Substitutions in a minibinder against an AMP-binding enzyme C-terminal domain

The target, an AMP-binding enzyme C-terminal domain-containing protein from Actinomycetota: MVQDRGLCSLDEEGRVTYHGRIKDMLKVGGENVAAVEIEGFLSHHPAIQLAQVVSAPDNKYVEVPAAFIQLKEGMSSTENEIIEFCKGQLSSFKIPRYVRFVTEWPMSATKIQKIRLREQIAAEIRG

The starting binder, 87 residues long: SREEAEARKRRHLALLREYKRHLRALGSEEGERAVDRFRERYERLVERSAGLPPKEREDKSYDLMSEAEDALDAALKEAAERLRRAQ

Structure prediction before any mutation:
């Protein structure tokens, strides 16, 4: 049985494959996407200090990537510029549908709380 | 607000139910018990923090869920590896 969150999958022989952490895996139109792949690519952008990618709900694809971006000190960018940076380099289903800029991360001790980012973008889309 | 706190609780408990479903599918009784312990901790946290400022209650809830996600993702990884080796 193939689960819809992309967390685990079964092949035809019944073998289980673990695809990653619930907060790090997206299912975009039937495709499994590792958030770290998108985050790693975005880290090459000259203006980006740190990117965190989470799932956002979508009526057509079920989930789409949403990128939260901390820019380097003194740098600026736009949602469209970040998306254009991804075009031609990432498969279309991996390109963030939403880009949001943050100046402070939601933290628990020293770890970024992706659960807050995921809930933030979901609330934004529904409202 | 009180409505936001109730919605947050429902979302967090639903996430724990998802973890339990996955751990059960992987045959991890240990993982299922870990989910139950996090659920109990969450419910107790909500009760004990009822008198605190809304932001402080919110922060504590997200801190616990961050801890839960880390622990339960690790449990899923371990359970899947165990099944893979047994096959």
């Amino acid at each position: 049985m193939v689960q819809d969150r992309g967390l685990c999958s079964l092949d035809e022989e019944g073998r289980v494959t673990y695809h990653g952490r619930i907060k790090d895996m997206l299912k975009v139109g039937g495709e499994n996407v590792a958030a770290v792949e998108i985050e790693g690519f975005l880290s090459h952008h000259p203006a980006i200090q740190l990117a965190q990618v989470v799932s956002a709900p979508d009526n057509k694809y079920v989930e789409v990537p949403a990128a939260f971006i901390q820019l380097k000190e003194g740098m600026s960018s736009t949602e469209n510029e970040i998306i254009e940076f991804c075009k031609g380099q990432l498969s279309s289903f991996k390109i963030p549908r939403y880009v949001r800029f943050v100046t402070e991360w939601p933290m628990s001790a020293t770890k970024i709380q992706k659960i807050r980012l995921r809930e933030q973008i979901a609330a934004e889309i529904r409202g | 607000s009180r409505e936001e706190a109730e919605a947050r609780k429902r979302r967090h408990l639903a996430l724990l139910r998802e973890y339990k479903r996955h751990l059960r599918a992987l045959g991890s009784e240990e993982g299922e018990r870990a989910v139950d312990r996090f659920r109990e901790r969450y419910e107790r946290l909500v009760e004990r923090s009822a008198g605190l400022p809304p932001k402080e209650r919110e922060d504590k809830s997200y801190d616990l869920m961050s801890e839960a996600e880390d622990a339960l993702d690790a449990a899923l990884k371990e359970a899947a590896e165990r099944l893979r080796r047994a096959q």

The site includes the target's Y18 on a strand, G20, R21, S108, K111 and Q113 in loops, and I22, K23, I115, R116, R118 and E119 in helices. The binder faces it with helices 1 and 3. All structures and changes in binding here are computed, not measured.

1. Problem: In helix 3, binder L76 and K77 rest against target Y18, while K60 has no steady partner. Binder L15, in helix 1, grazes target I22, I115 and R118. Does L15T+K60R+L76A+K77I reduce the predicted hold on the target? Solution: No, the predicted hold becomes far firmer, and this design becomes the running best. A76 meets target I22, I77 covers target G20, and binder D73 gains a salt bridge and a backbone hydrogen bond with target K23. Helix 3 may sit more snugly, but no single substitution can be credited.

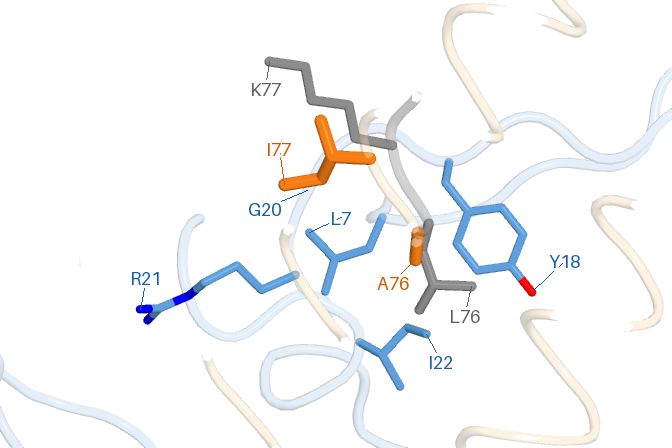
L76A and K77I, with old side chains gray, new ones orange, and target L7, Y18, G20, R21 and I22 blue. In every panel, a dashed line is a polar contact in that particular model; the text counts only contacts that most of the models share.

2. Problem: Binder L26, in helix 1, lies against target Y18. Does L26E strengthen predicted binding? Solution: No, predicted binding gets weaker. The binder shifts, and E26 only brushes target R5. A carboxylate is probably a poorer neighbour than leucine for the aromatic ring.

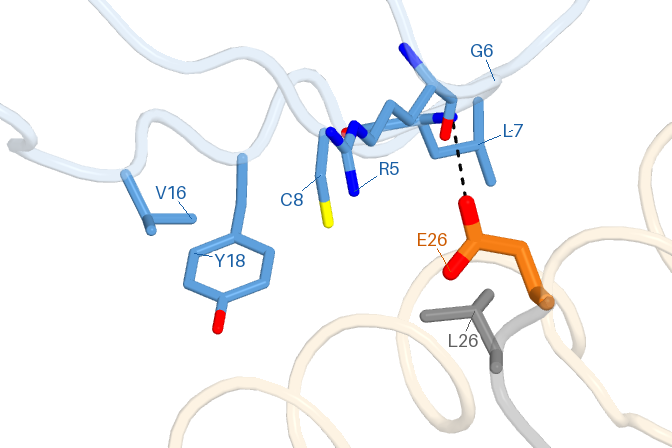
L26E with target R5, L7, C8 and Y18.

3. Problem: Binder I77 covers target G20. Which way does predicted affinity move with I77S? Solution: Downward. S77 only skims target R21, and binder A76 loses target I22. Glycine leaves its backbone exposed, and a large nonpolar side chain probably covers that surface better than serine does.

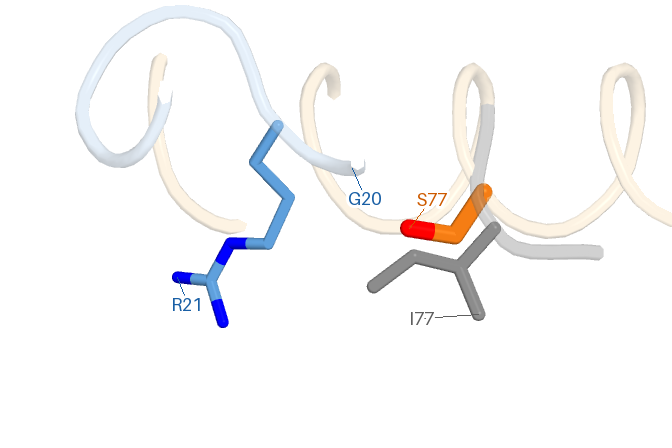
I77S with target G20 and R21.

4. Problem: Binder H22, in helix 1, hydrogen-bonds to target Y18 and nestles against Y18, I22 and M25. How does H22A change predicted affinity? Solution: It probably lowers it greatly. The binder can no longer be placed reliably. Alanine has neither the ring nor the hydrogen-bonding nitrogens that seem to anchor helix 1 here.

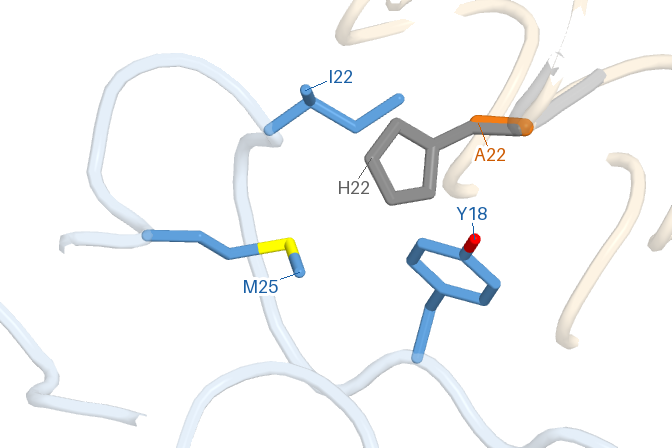
H22A laid onto the earlier pose, with target Y18, I22 and M25.

5. Problem: In helix 1, binder R11 pairs with target E119 and binder Y19 touches target I22. In helix 3, D73 grips target R21, I22 and K23, and I77 covers target G20. Does R11S+Y19F+D73E+I77T reduce the predicted hold? Solution: Yes, greatly. No dependable arrangement emerges. Losing the salt bridge or lengthening the acid that reaches the target backbone could matter, but the effects cannot be separated.

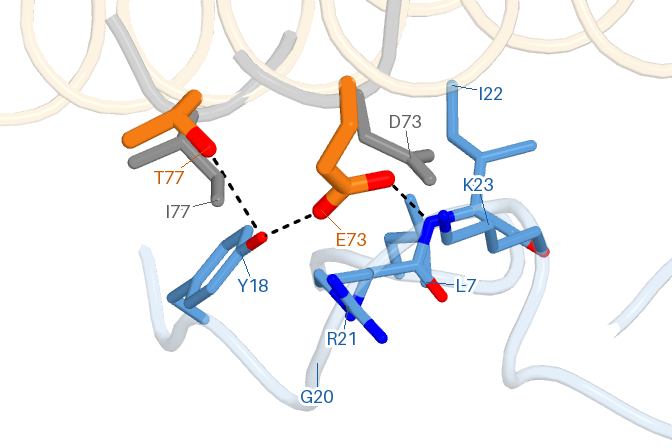
D73E and I77T with target G20, R21, I22 and K23.

6. Problem: Binder H22 bonds to target Y18, binder A76 and I77 meet target I22 and G20, and V46, in helix 2, has no steady target contact. Does H22E+V46F+A76L+I77R strengthen predicted binding? Solution: No, it gets far weaker. In a shifted pose, E22 grazes target R5 and L7, L76 meets target L7 and R21, and R77 lies against target Y18. Binder D73 loses its backbone hydrogen bonds and approaches the like-charged target D24. This displacement may explain the loss, though its source is unresolved.

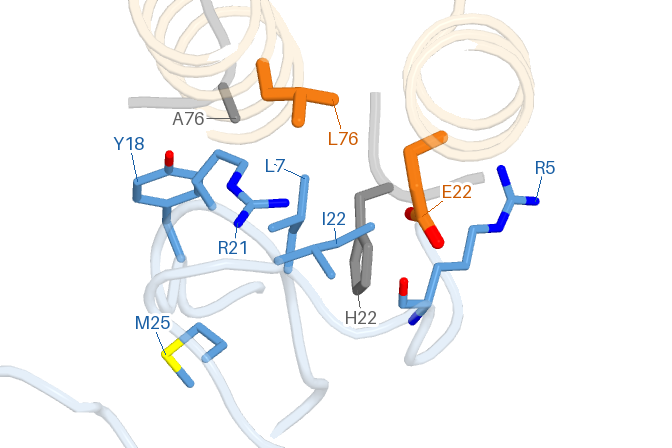
H22E and A76L with target R5, L7, Y18, R21 and I22.

7. Problem: Binder D70, in helix 3, forms a salt bridge with target K23. Which way does predicted affinity move with D70G? Solution: Sharply downward. G70 makes no lasting contact, and binder D73 also lets go of K23. The lost charge probably matters beside this basic patch, and glycine may also loosen the helix.

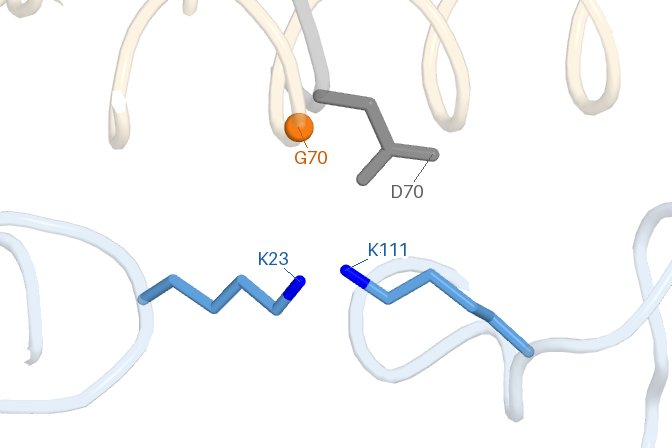
D70G with target K23 and K111.

8. Problem: Binder D63, in helix 3, hydrogen-bonds to target Q113. How does D63S change predicted affinity? Solution: It probably lowers it. S63 only grazes target Q113 and R116, apparently too short to keep the bond.

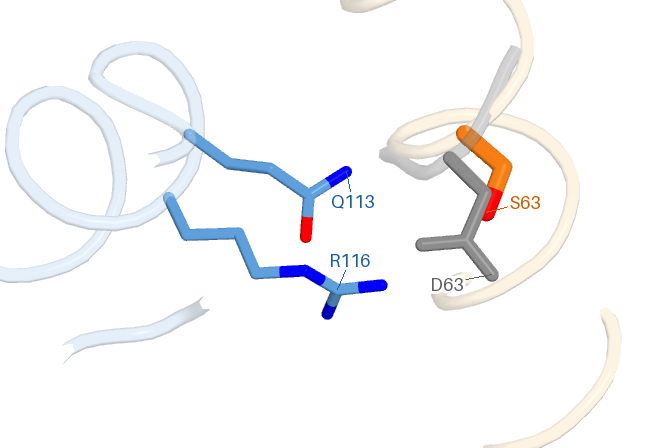
D63S with target Q113 and R116.

9. Problem: Binder M65, in helix 3, presses against target I115. Does M65Y reduce the predicted hold? Solution: Yes, severely. The binder finds no trustworthy placement. Flexible methionine can mould itself around isoleucine, whereas a rigid, bulky ring probably does not fit.

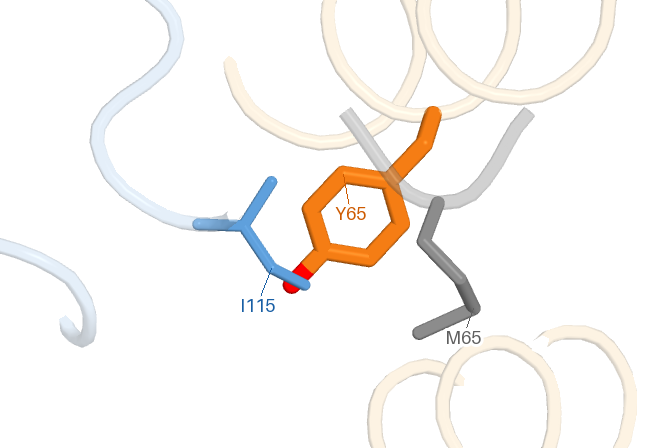
M65Y with target I115.

10. Problem: Binder D70 pairs with target K23. Does D70F strengthen predicted binding? Solution: No, it gets far weaker. F70 lies along target R21 and K111, but neither it nor binder D73 bridges to K23. Since both glycine and phenylalanine do badly, the likely need is negative charge.

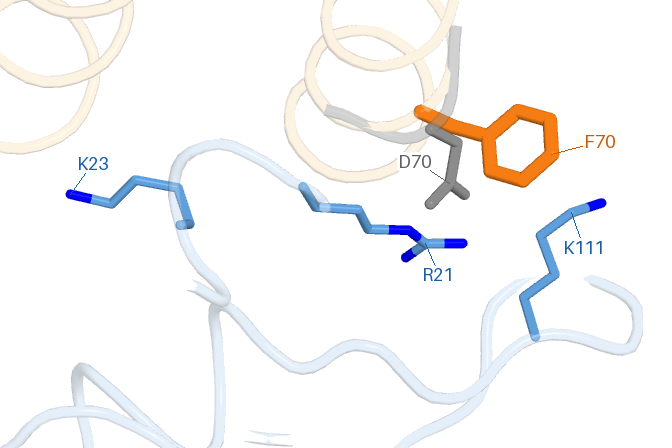
D70F with target R21, K23 and K111.

11. Problem: Binder E69, in helix 3, forms a salt bridge with target R118. Which way does predicted affinity move with E69T? Solution: Downward. T69 hardly reaches target K23. Binder E18 takes up R118 instead, but this apparently does not replace the long acid on helix 3.

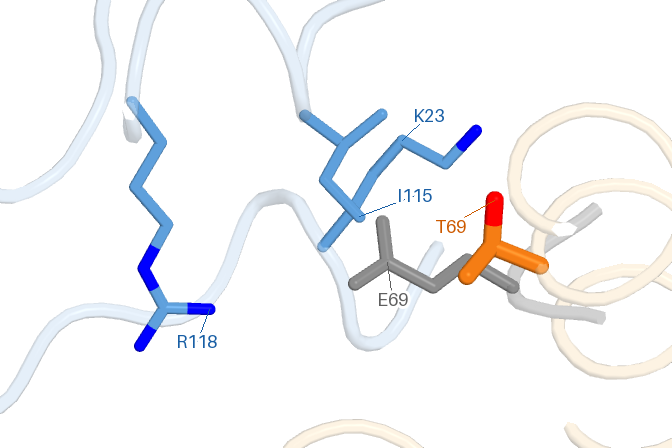
E69T with target K23, I115 and R118.

12. Problem: Binder V46, in helix 2, makes no steady target contact. How does V46F alone change predicted affinity? Solution: It probably raises it, and V46F joins the running best. F46 has no steady target partner either, but the pose shifts: binder E58 pairs with target R116, and binder S66 hydrogen-bonds to target Q113. Both contacts also appear in losing variants, so they do not explain the gain. The ring may act indirectly, through the packing of the binder's helices.

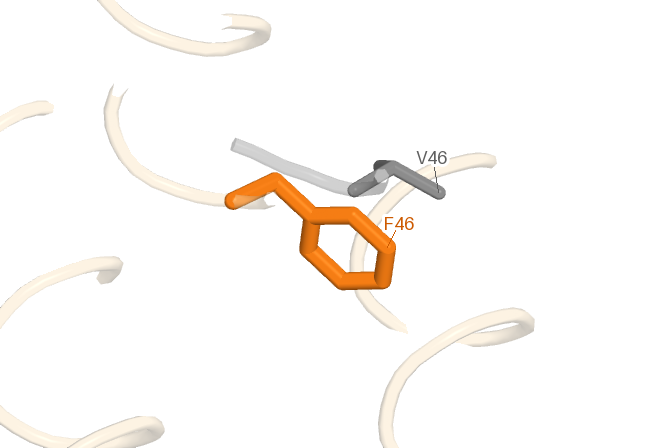
V46F, with no target residue near enough to draw.

13. Problem: Binder E69 now bridges target K23 and R118. Does E69A reduce the predicted hold? Solution: Yes, greatly. The binder's position becomes uncertain. Together with E69T, this suggests that the site needs a carboxylate between these basic side chains.

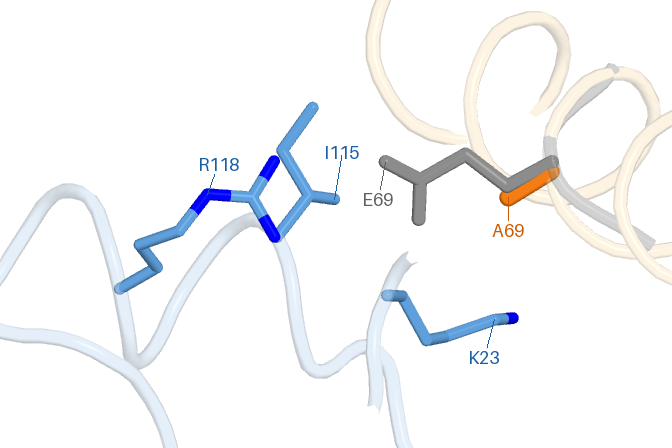
E69A laid onto the earlier pose, with target K23, I115 and R118.

14. Problem: Binder R11 pairs with target E119, binder H12 grazes target I115 and E119, binder Y19 touches target I22, and binder D70 bridges target K23 and K111. Does R11N+H12F+Y19E+D70L strengthen predicted binding? Solution: No, it gets far weaker. No reliable complex emerges. Removing D70 is costly in the single substitutions and may suffice, though the other changes could contribute.

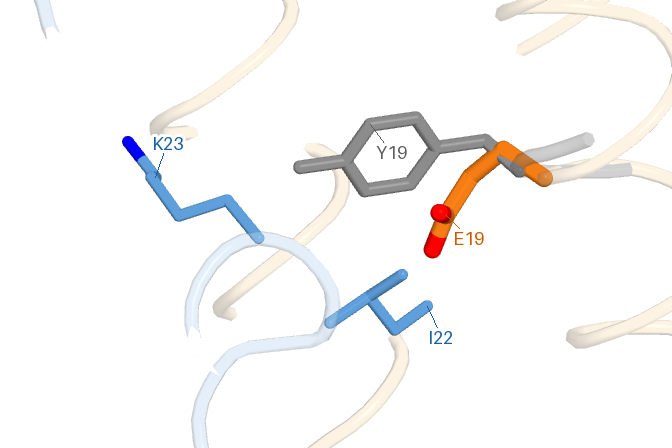
Y19E laid onto the earlier pose, with target I22 and K23.

15. Problem: Binder R11 pairs with target E119, binder D73 holds target R21, I22 and K23, and binder I77 covers target G20. Binder L26 currently has no steady partner. Which way does predicted affinity move with R11L+L26M+D73L+I77V? Solution: Steeply downward. The binder cannot be positioned with confidence. Leucine cannot reproduce the polar contacts of R11 or D73, a plausible cause that this trial does not isolate.

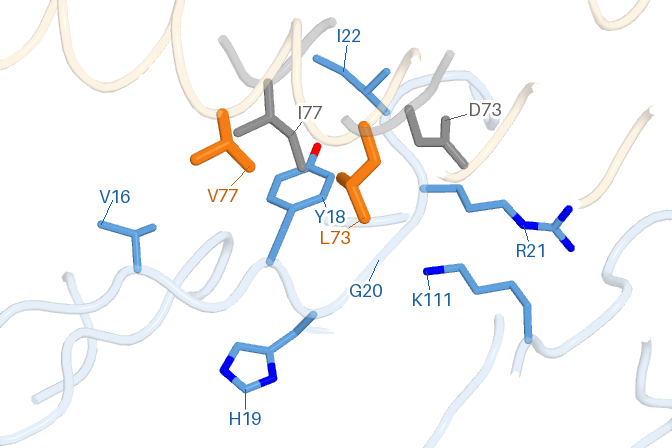
D73L and I77V with target Y18, G20, R21 and I22.

16. Problem: Binder S66, in helix 3, hydrogen-bonds to target Q113. How does S66T change predicted affinity? Solution: It probably raises it, and S66T joins the running best. T66 keeps the bond and settles against target S108, K111 and Q113, although the pose shifts and binder D63 loses its bond to Q113. The added methyl group likely fills space beside this loop.

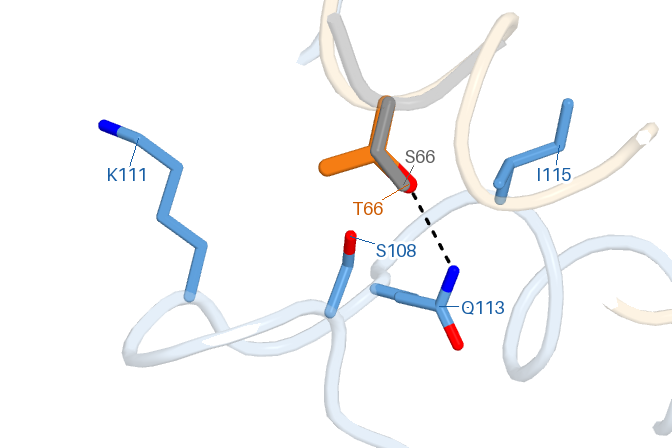
S66T with target S108, K111, Q113 and I115.

17. Problem: Binder T66 fits against target S108, K111 and Q113. Does T66D reduce the predicted hold? Solution: Yes, greatly. D66 hydrogen-bonds to S108 and pairs with K111, but gives up Q113. Binder D63, D73 and I77 lose contacts with target S108, the K23 backbone and G20, respectively. The new salt bridge apparently cannot repay the disturbed fit.

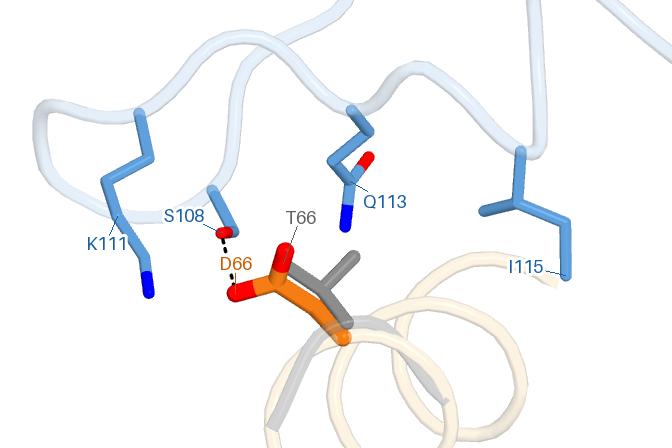
T66D with target S108, K111, Q113 and I115.

The best design comes from trial 16, carries L15T+V46F+K60R+S66T+L76A+K77I, and is predicted to bind far better than the start: SREEAEARKRRHLATLREYKRHLRALGSEEGERAVDRFRERYERLFERSAGLPPKEREDRSYDLMTEAEDALDAAAIEAAERLRRAQ

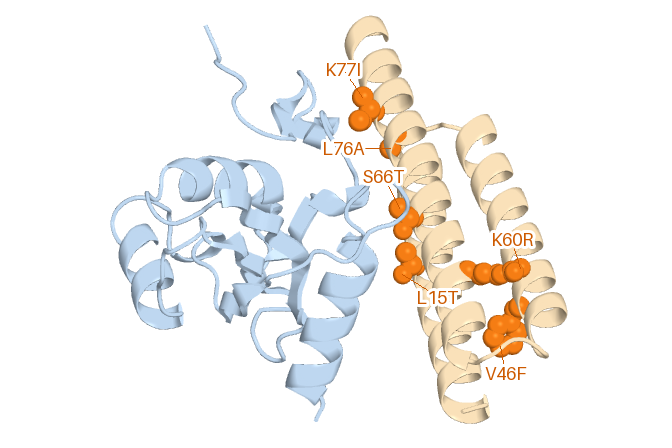
The final complex, with the target pale blue, the binder pale orange, and side chains that differ from the start as orange spheres.

The predictions favor an acidic face on binder helix 3, with E69 and D70 meeting target K23, K111 and R118, and D63 reaching the loop that holds target S108 and Q113. Binder D73 bonds to the target backbone and binder R11 pairs with target E119, though neither is tested alone. Among these charges, the preferred binder residues are flexible methionine at 65, small neutral threonine at 66 and nonpolar isoleucine at 77. Helix 1 does best with H22 and L26 beside target Y18, and phenylalanine at 46 seems to help indirectly. The predictions disfavor removing the interface acids or H22, putting tyrosine at 65 or serine at 77, and adding an acid at 26 or 66, even where it can form a salt bridge.